# Nanobody mutations against a bacterial DUF1659 domain-containing protein

Target, a bacterial DUF1659 domain-containing protein: MAVVEKDKNTQILYKVQTGTSAGDNSPTYSTRTLSNISPDITTADALELGQAVGSLQKFPLGSVYLRNTVEVVAGE

Starting nanobody (both chains are numbered sequentially): DVQLVESGGGLVQPGGSLRLSCAASESISNFVFMAWYRQGPGEQRELVAVIYGLDETNYADSVKGRFTISRDNAKNMVYLLMSNLRPEDTAVYYCNRTLRGPWGQGTQVTVSS

All structures here, and every gain, loss or tie in binding, came from computation rather than measurement.

## Round 1: F33Y

The binder's F33, in CDR1, rested against target E48 and L49. With tyrosine there, the nanobody was predicted to bind about equally well. Y33 kept L49 and hydrogen-bonded to E48, while binder L99 lost touch with target A52. The new bond and the lost packing may have cancelled out, and the starting sequence remained the working design.

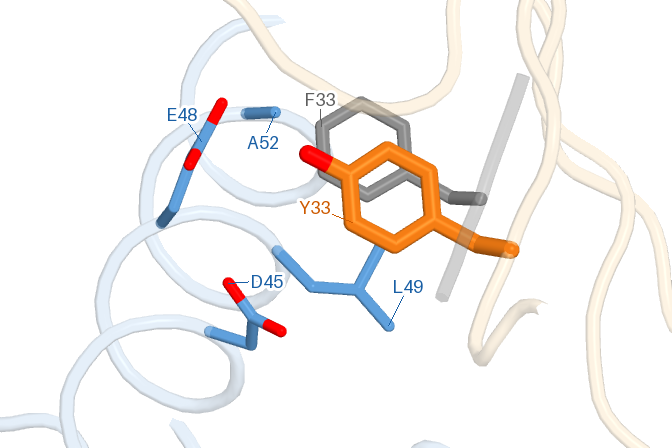
F33Y near target D45, E48, L49 and A52, with the old side chain gray, the new one orange and target residues blue. Throughout, dashed lines are the polar contacts of just the one model drawn; a bond that most other predictions lack is treated as absent in the text.

## Round 2: G53S + E56Q + R100T

In the binder's CDR2, G53 grazed target N36 and E56 hydrogen-bonded to it. R100, in CDR3, had no lasting contact with the target.

The triple mutant was predicted to bind better and became the working design. S53 hydrogen-bonded to the backbone of target N36 and Q56 to that of S35, while T100 stayed out of contact. Binder V32 traded target I41 for L49, and binder V50 reached target L56. Small or neutral polar side chains plausibly suited the loop's exposed backbone, though no single mutation could be credited.

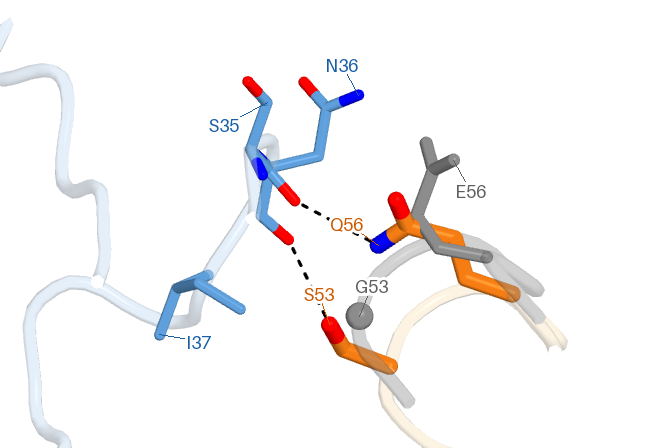
E56Q and G53S beside target S35, N36 and I37.

## Round 3: V32I + F33V + S53D

Binder V32 lay against target D45 and L49, F33 now covered E48, L49 and A52, and S53 bonded to the N36 backbone. Predicted binding was far worse after these mutations.

I32 touched target I41 and D45, and V33 kept only L49. D53 met I37 and S38 and bonded to the S38 backbone, while binder Q56 gained a bond to the N36 backbone. These new bonds probably could not make up for the missing ring at 33, although the mutations were not separated.

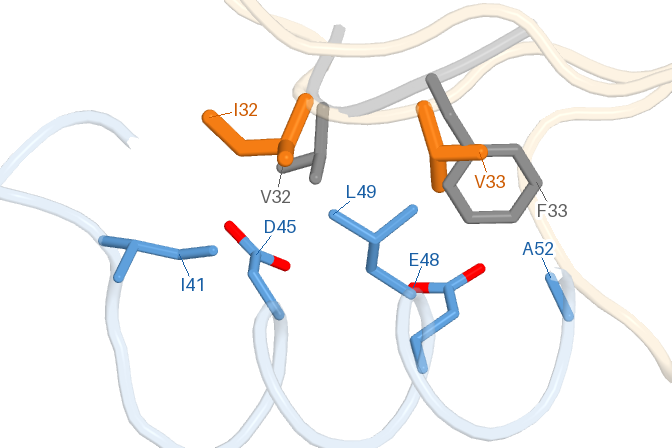
V32I and F33V with target I41, D45, E48, L49 and A52.

## Round 4: V50F + L54H + L99N

Binder V50 touched target L56, and L54 touched N36. L99, in CDR3, lay along target E48, Q51 and A52 and made a backbone hydrogen bond to E48.

This variant was predicted to bind far worse, and it could not be placed reliably on the target. Crowding by F50 or the loss of a nonpolar side chain at 99 might have contributed, but there were no dependable contacts to check.

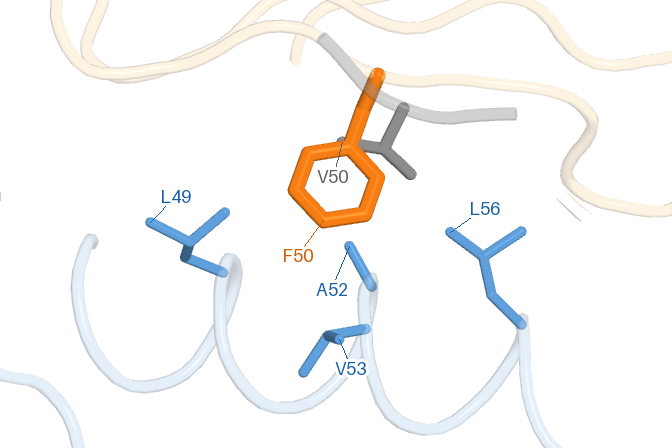
V50F with target L49, A52, V53 and L56.

## Round 5: F33L + Y52H + L99D

Binder F33 and L99 shared the target helix around E48 and A52, while Y52, in CDR2, nestled against target L34, I37 and L49. Replacing all three gave a design predicted to bind far worse, with no trustworthy bound arrangement. Shrinking or polarizing several large packing residues at once may have removed too much nonpolar surface.

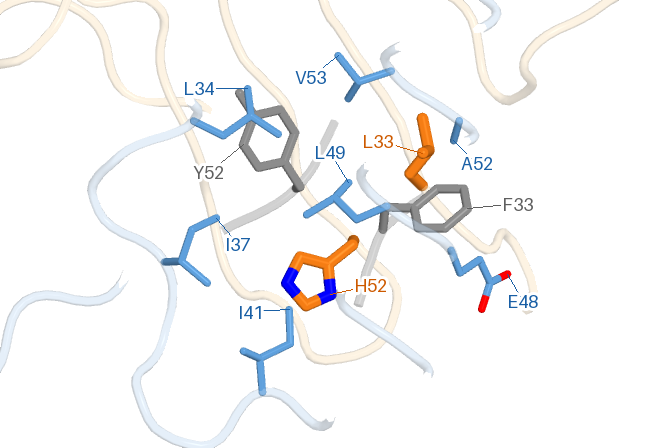
Y52H and F33L among target L34, I37, I41, E48, L49, A52 and V53.

## Round 6: Y52F

This mutation removed only the hydroxyl from binder Y52, whose ring met target L34, I37 and L49. The result was predicted to bind worse. F52 touched the same residues, so the contacts did not explain the loss.

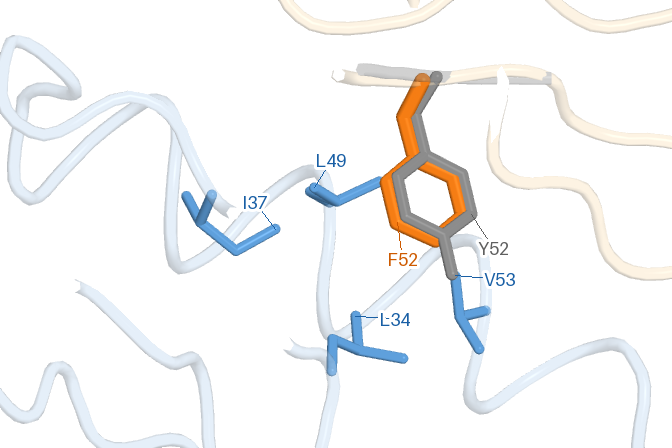
Y52F beside target L34, I37, L49 and V53.

## Round 7: F33I

Isoleucine replaced binder F33, which spanned target E48, L49 and A52. On its own, this mutation made predicted binding worse.

I33 reached only L49. Binder V32 gained target I41, but V50 lost target L56. Being hydrophobic was apparently not enough at 33: a short, branched side chain probably could not cover the helix as a broad, flat ring did.

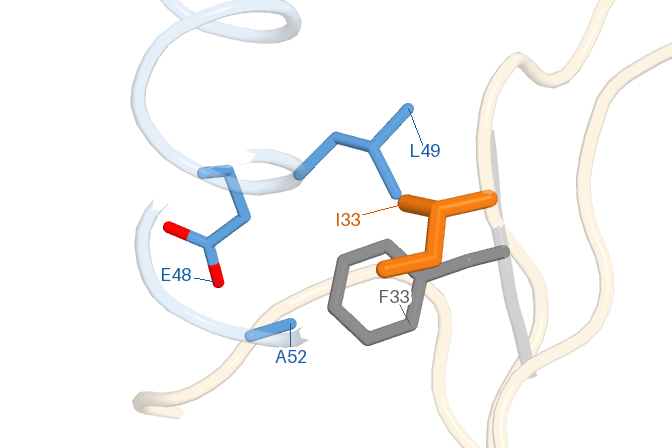
F33I against target E48, L49 and A52.

## Round 8: F33H + Y59N + L99M

Binder F33 and L99 both touched target E48 and A52, among their other neighbours, while Y59 only brushed target L56. Together the mutations were predicted to bind worse than the working design.

H33 kept E48 and L49 but lost A52. M99 kept Q51 and A52 but lost E48, including the backbone bond. N59 remained marginal, and binder S53 gained target I37. A looser hold on the helix seemed the likeliest cause, though it could not be assigned to one mutation.

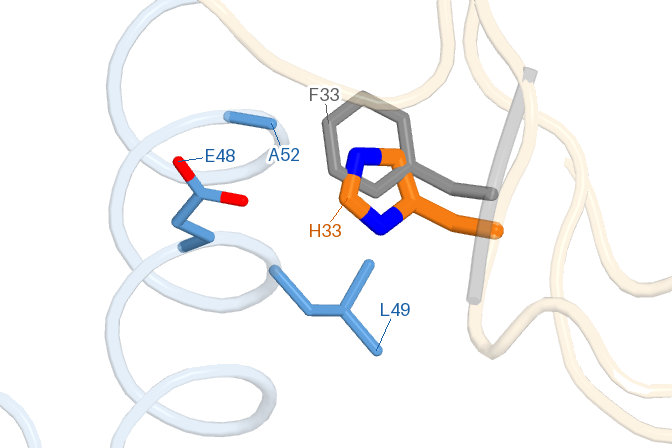
F33H against target E48, L49 and A52.

## Round 9: L99D

Aspartate alone replaced binder L99, which had a backbone bond to target E48 and lay along E48, Q51 and A52. The mutant was predicted to bind worse.

D99 made no persistent contact. Aspartate offered little nonpolar surface and brought a negative charge toward the acidic E48. Repulsion may have displaced this part of CDR3, which would explain how a side-chain mutation also cost a backbone bond.

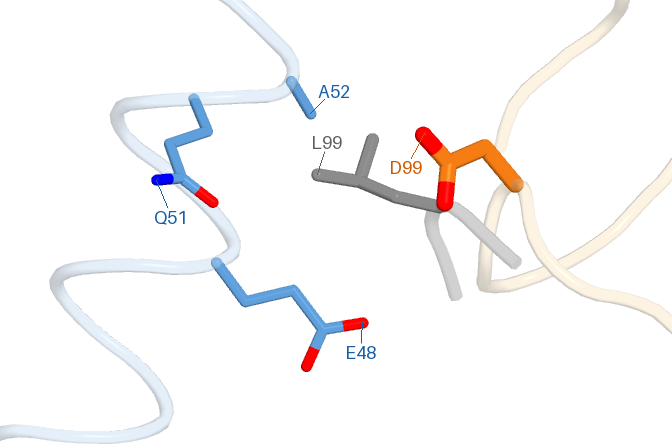
L99D near target E48, Q51 and A52.

## Round 10: F33L + V50I + L99V

Binder F33 and L99 lay over the target helix from E48 to A52, and V50 touched L56 farther along. All three positions stayed hydrophobic, and the design was predicted to bind worse.

L33 lost target A52, I50 moved from L56 to V53, and V99 kept only A52. Binder S53 gained target I37 and T98 settled against E48. The combined result suggested that side-chain shape and reach mattered as well as hydrophobicity.

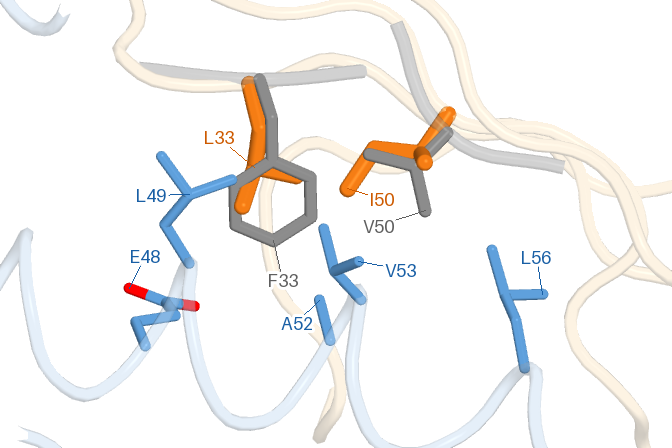
F33L and V50I with target E48, L49, A52, V53 and L56.

## Round 11: T98R

Binder T98, in CDR3, only skimmed target E48. With arginine in its place, the nanobody was predicted to bind better, and this became the working design.

R98 formed salt bridges with target D45 and E48. These acids sat about one helical turn apart, where a long, positively charged side chain could reach both. The gain likely came from adding this charge pairing at a position that had offered little contact.

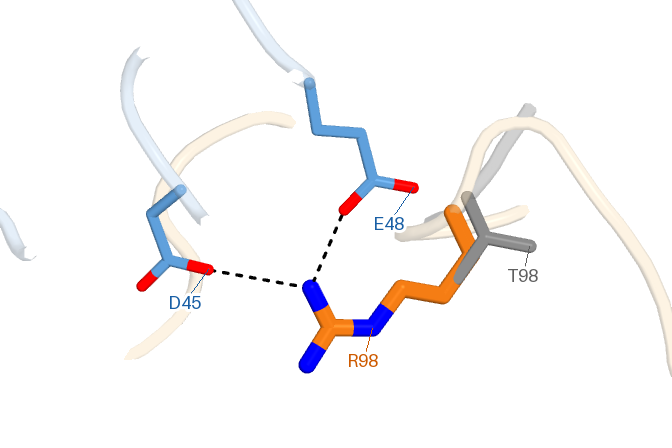
T98R beside target D45 and E48.

## Round 12: V32A + Y52F + N58R

Binder V32 touched target D45 and L49, Y52 met L34, I37 and L49, and N58 lay against V53. The combination was predicted to bind better and was carried forward as the working design.

A32 kept only D45, while F52 and R58 retained their predecessors' partners. Binder S53 gained target I37 and moved its hydrogen bond from the N36 backbone to that of S38. Since Y52F alone had been unfavorable in round 6, the benefit may have come from the other mutations or from the changed surroundings. The contacts did not settle which.

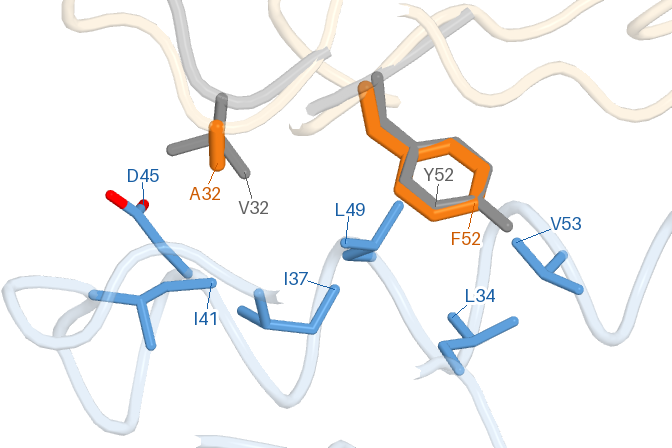
Y52F and V32A among target L34, I37, I41, D45, L49 and V53.

## Round 13: A32P + S53G + R98T

Binder A32 touched target D45, S53 engaged I37 and the S38 backbone, and R98 paired with D45 and E48. This set was predicted to bind worse.

P32 touched I41 and D45, but G53 merely grazed N36 and T98 hardly reached E48. Binder F33 also lost target A52, and V50 lost target L56. Giving up the salt bridges and the loop bond probably contributed, while proline's own effect remained unknown.

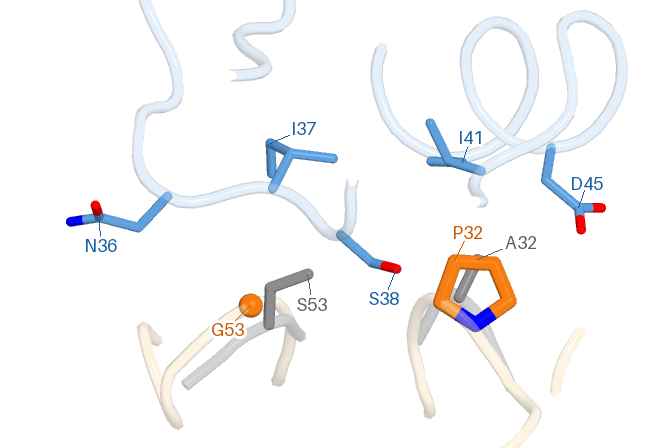
A32P and S53G with target N36, I37, S38, I41 and D45.

## Round 14: L54E

Glutamate replaced binder L54, which leaned on target N36. Predicted binding was essentially unchanged, and the working design kept leucine. E54 made only glancing contact with N36, suggesting that this position contributed little and could leave a charge facing solvent.

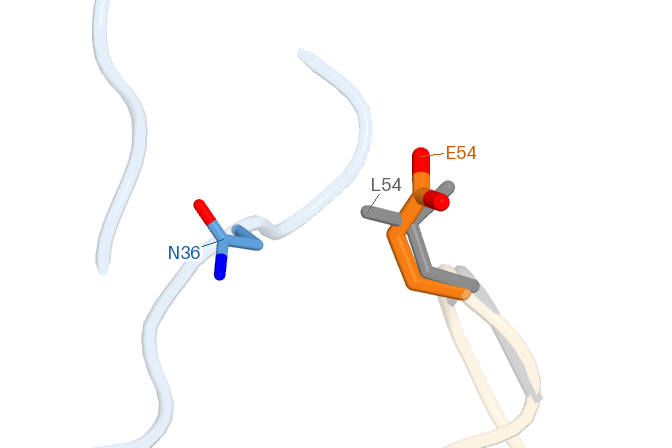
L54E beside target N36.

## Round 15: F33R

Arginine replaced binder F33, whose ring covered target E48, L49 and A52. The nanobody was predicted to bind worse.

R33 kept L49 and formed a salt bridge with E48, but binder R98 lost its own bridge to that acid. Binder V50 and L99 lost target L56 and Q51, respectively, while A32 gained I41. The second arginine seemed to compete for an acid that already had a partner, while sacrificing the ring's packing.

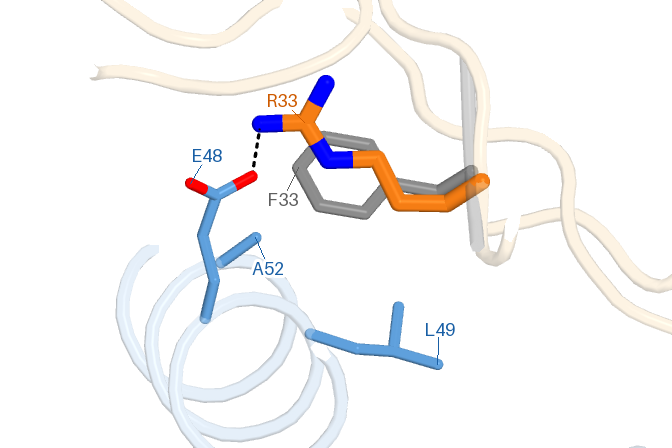
F33R against target E48, L49 and A52.

## Round 16: F33Y + F52Y + R98A

Binder F33 covered target E48, L49 and A52, F52 met L34, I37 and L49, and R98 bridged D45 and E48. The predictions had this variant binding far worse.

Both tyrosines kept the existing contacts, but A98 scarcely reached E48. Binder L99 lost its backbone bond and V50 lost target L56, although A32 gained target I41 and R58 hydrogen-bonded to target Y14. Because each tyrosine had been tolerated earlier, the missing salt bridges were the leading suspect, though R98A was not tested alone.

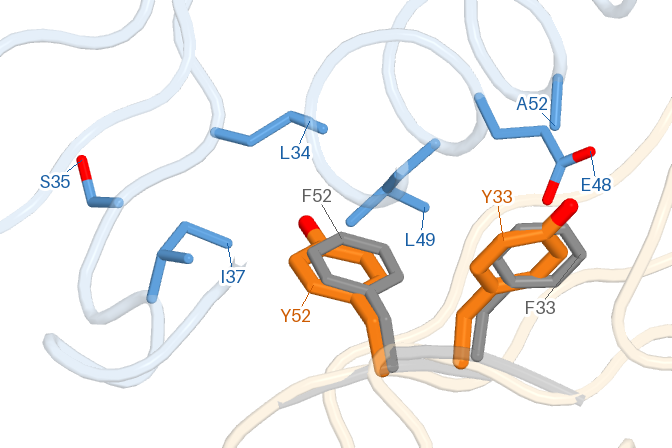
F52Y and F33Y with target L34, S35, I37, E48, L49 and A52.

## Round 17: A32T + F33R + S53Q

Binder A32 and F33 touched the target helix between D45 and A52, and S53 held the loop at I37 and S38. Far worse binding was predicted for this variant, whose position on the target was uncertain. F33R had already been unfavorable alone, and larger side chains at 32 and 53 may have compounded the problem.

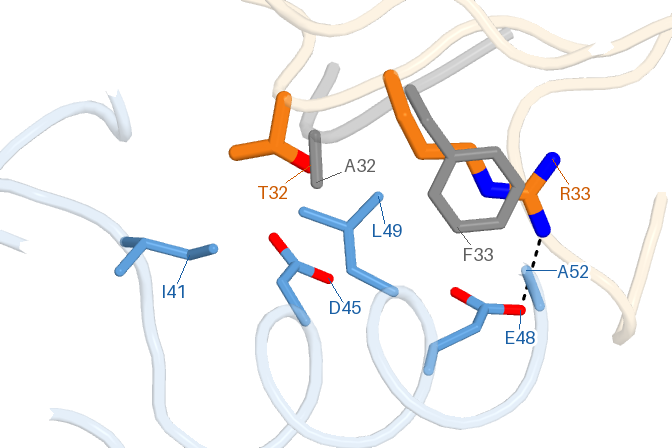
F33R and A32T with target I41, D45, E48, L49 and A52.

## Round 18: F33R + F52N + L99F

Binder F33 and F52 flanked target L49, while L99 lay along E48, Q51 and A52. This design was predicted to bind far worse and yielded no convincing complex. Replacing both rings with polar side chains plausibly stripped the nonpolar centre of the interface, but the part played by F99 could not be judged.

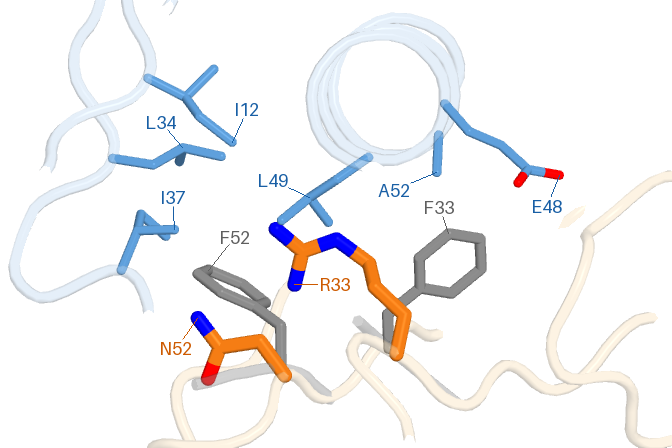
F33R and F52N, with the variant overlaid on the earlier design's pose, near target I12, L34, I37, E48, L49 and A52.

## The final design

The working design from round 12 was the best overall. It carried V32A + Y52F + G53S + E56Q + N58R + T98R + R100T and was predicted to bind far better than the start, with a confidently modelled interface.

Final sequence: DVQLVESGGGLVQPGGSLRLSCAASESISNFAFMAWYRQGPGEQRELVAVIFSLDQTRYADSVKGRFTISRDNAKNMVYLLMSNLRPEDTAVYYCNRRLTGPWGQGTQVTVSS

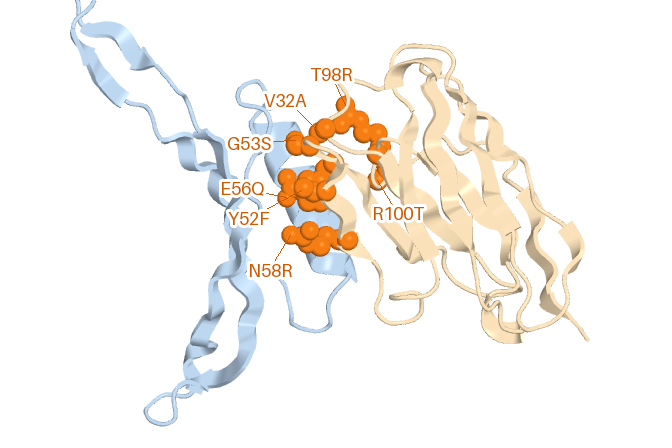
The whole final complex, with the target pale blue, the binder pale orange and side chains that differ from the start as orange spheres.

## What the predictions favored for this target

The predictions favored aromatic rings on either side of target L49. Binder position 33 suited phenylalanine or tyrosine across the helix. Position 52 held a ring against target L34, I37 and L49, with tyrosine preferred in the only isolated comparison, although the best design carried phenylalanine. Binder L47 and V50 extended the nonpolar contact toward target L56.

At the target's acidic D45 and E48, the clearest single gain came from arginine at binder position 98, next to a leucine at 99 that supplied packing and a backbone bond. Along the target's S35 to S38 loop, the favored designs used serine at binder 53 and glutamine at 56 to bond with the backbone. Binder A32 and R58 belonged to a favorable combination without individual proof, and position 54 tolerated glutamate.

The predictions argued against branched or charged replacements for the ring at 33, an acid at 99, giving up R98, and replacing several packing residues at once. New polar contacts tended not to help when they came at the expense of existing packing.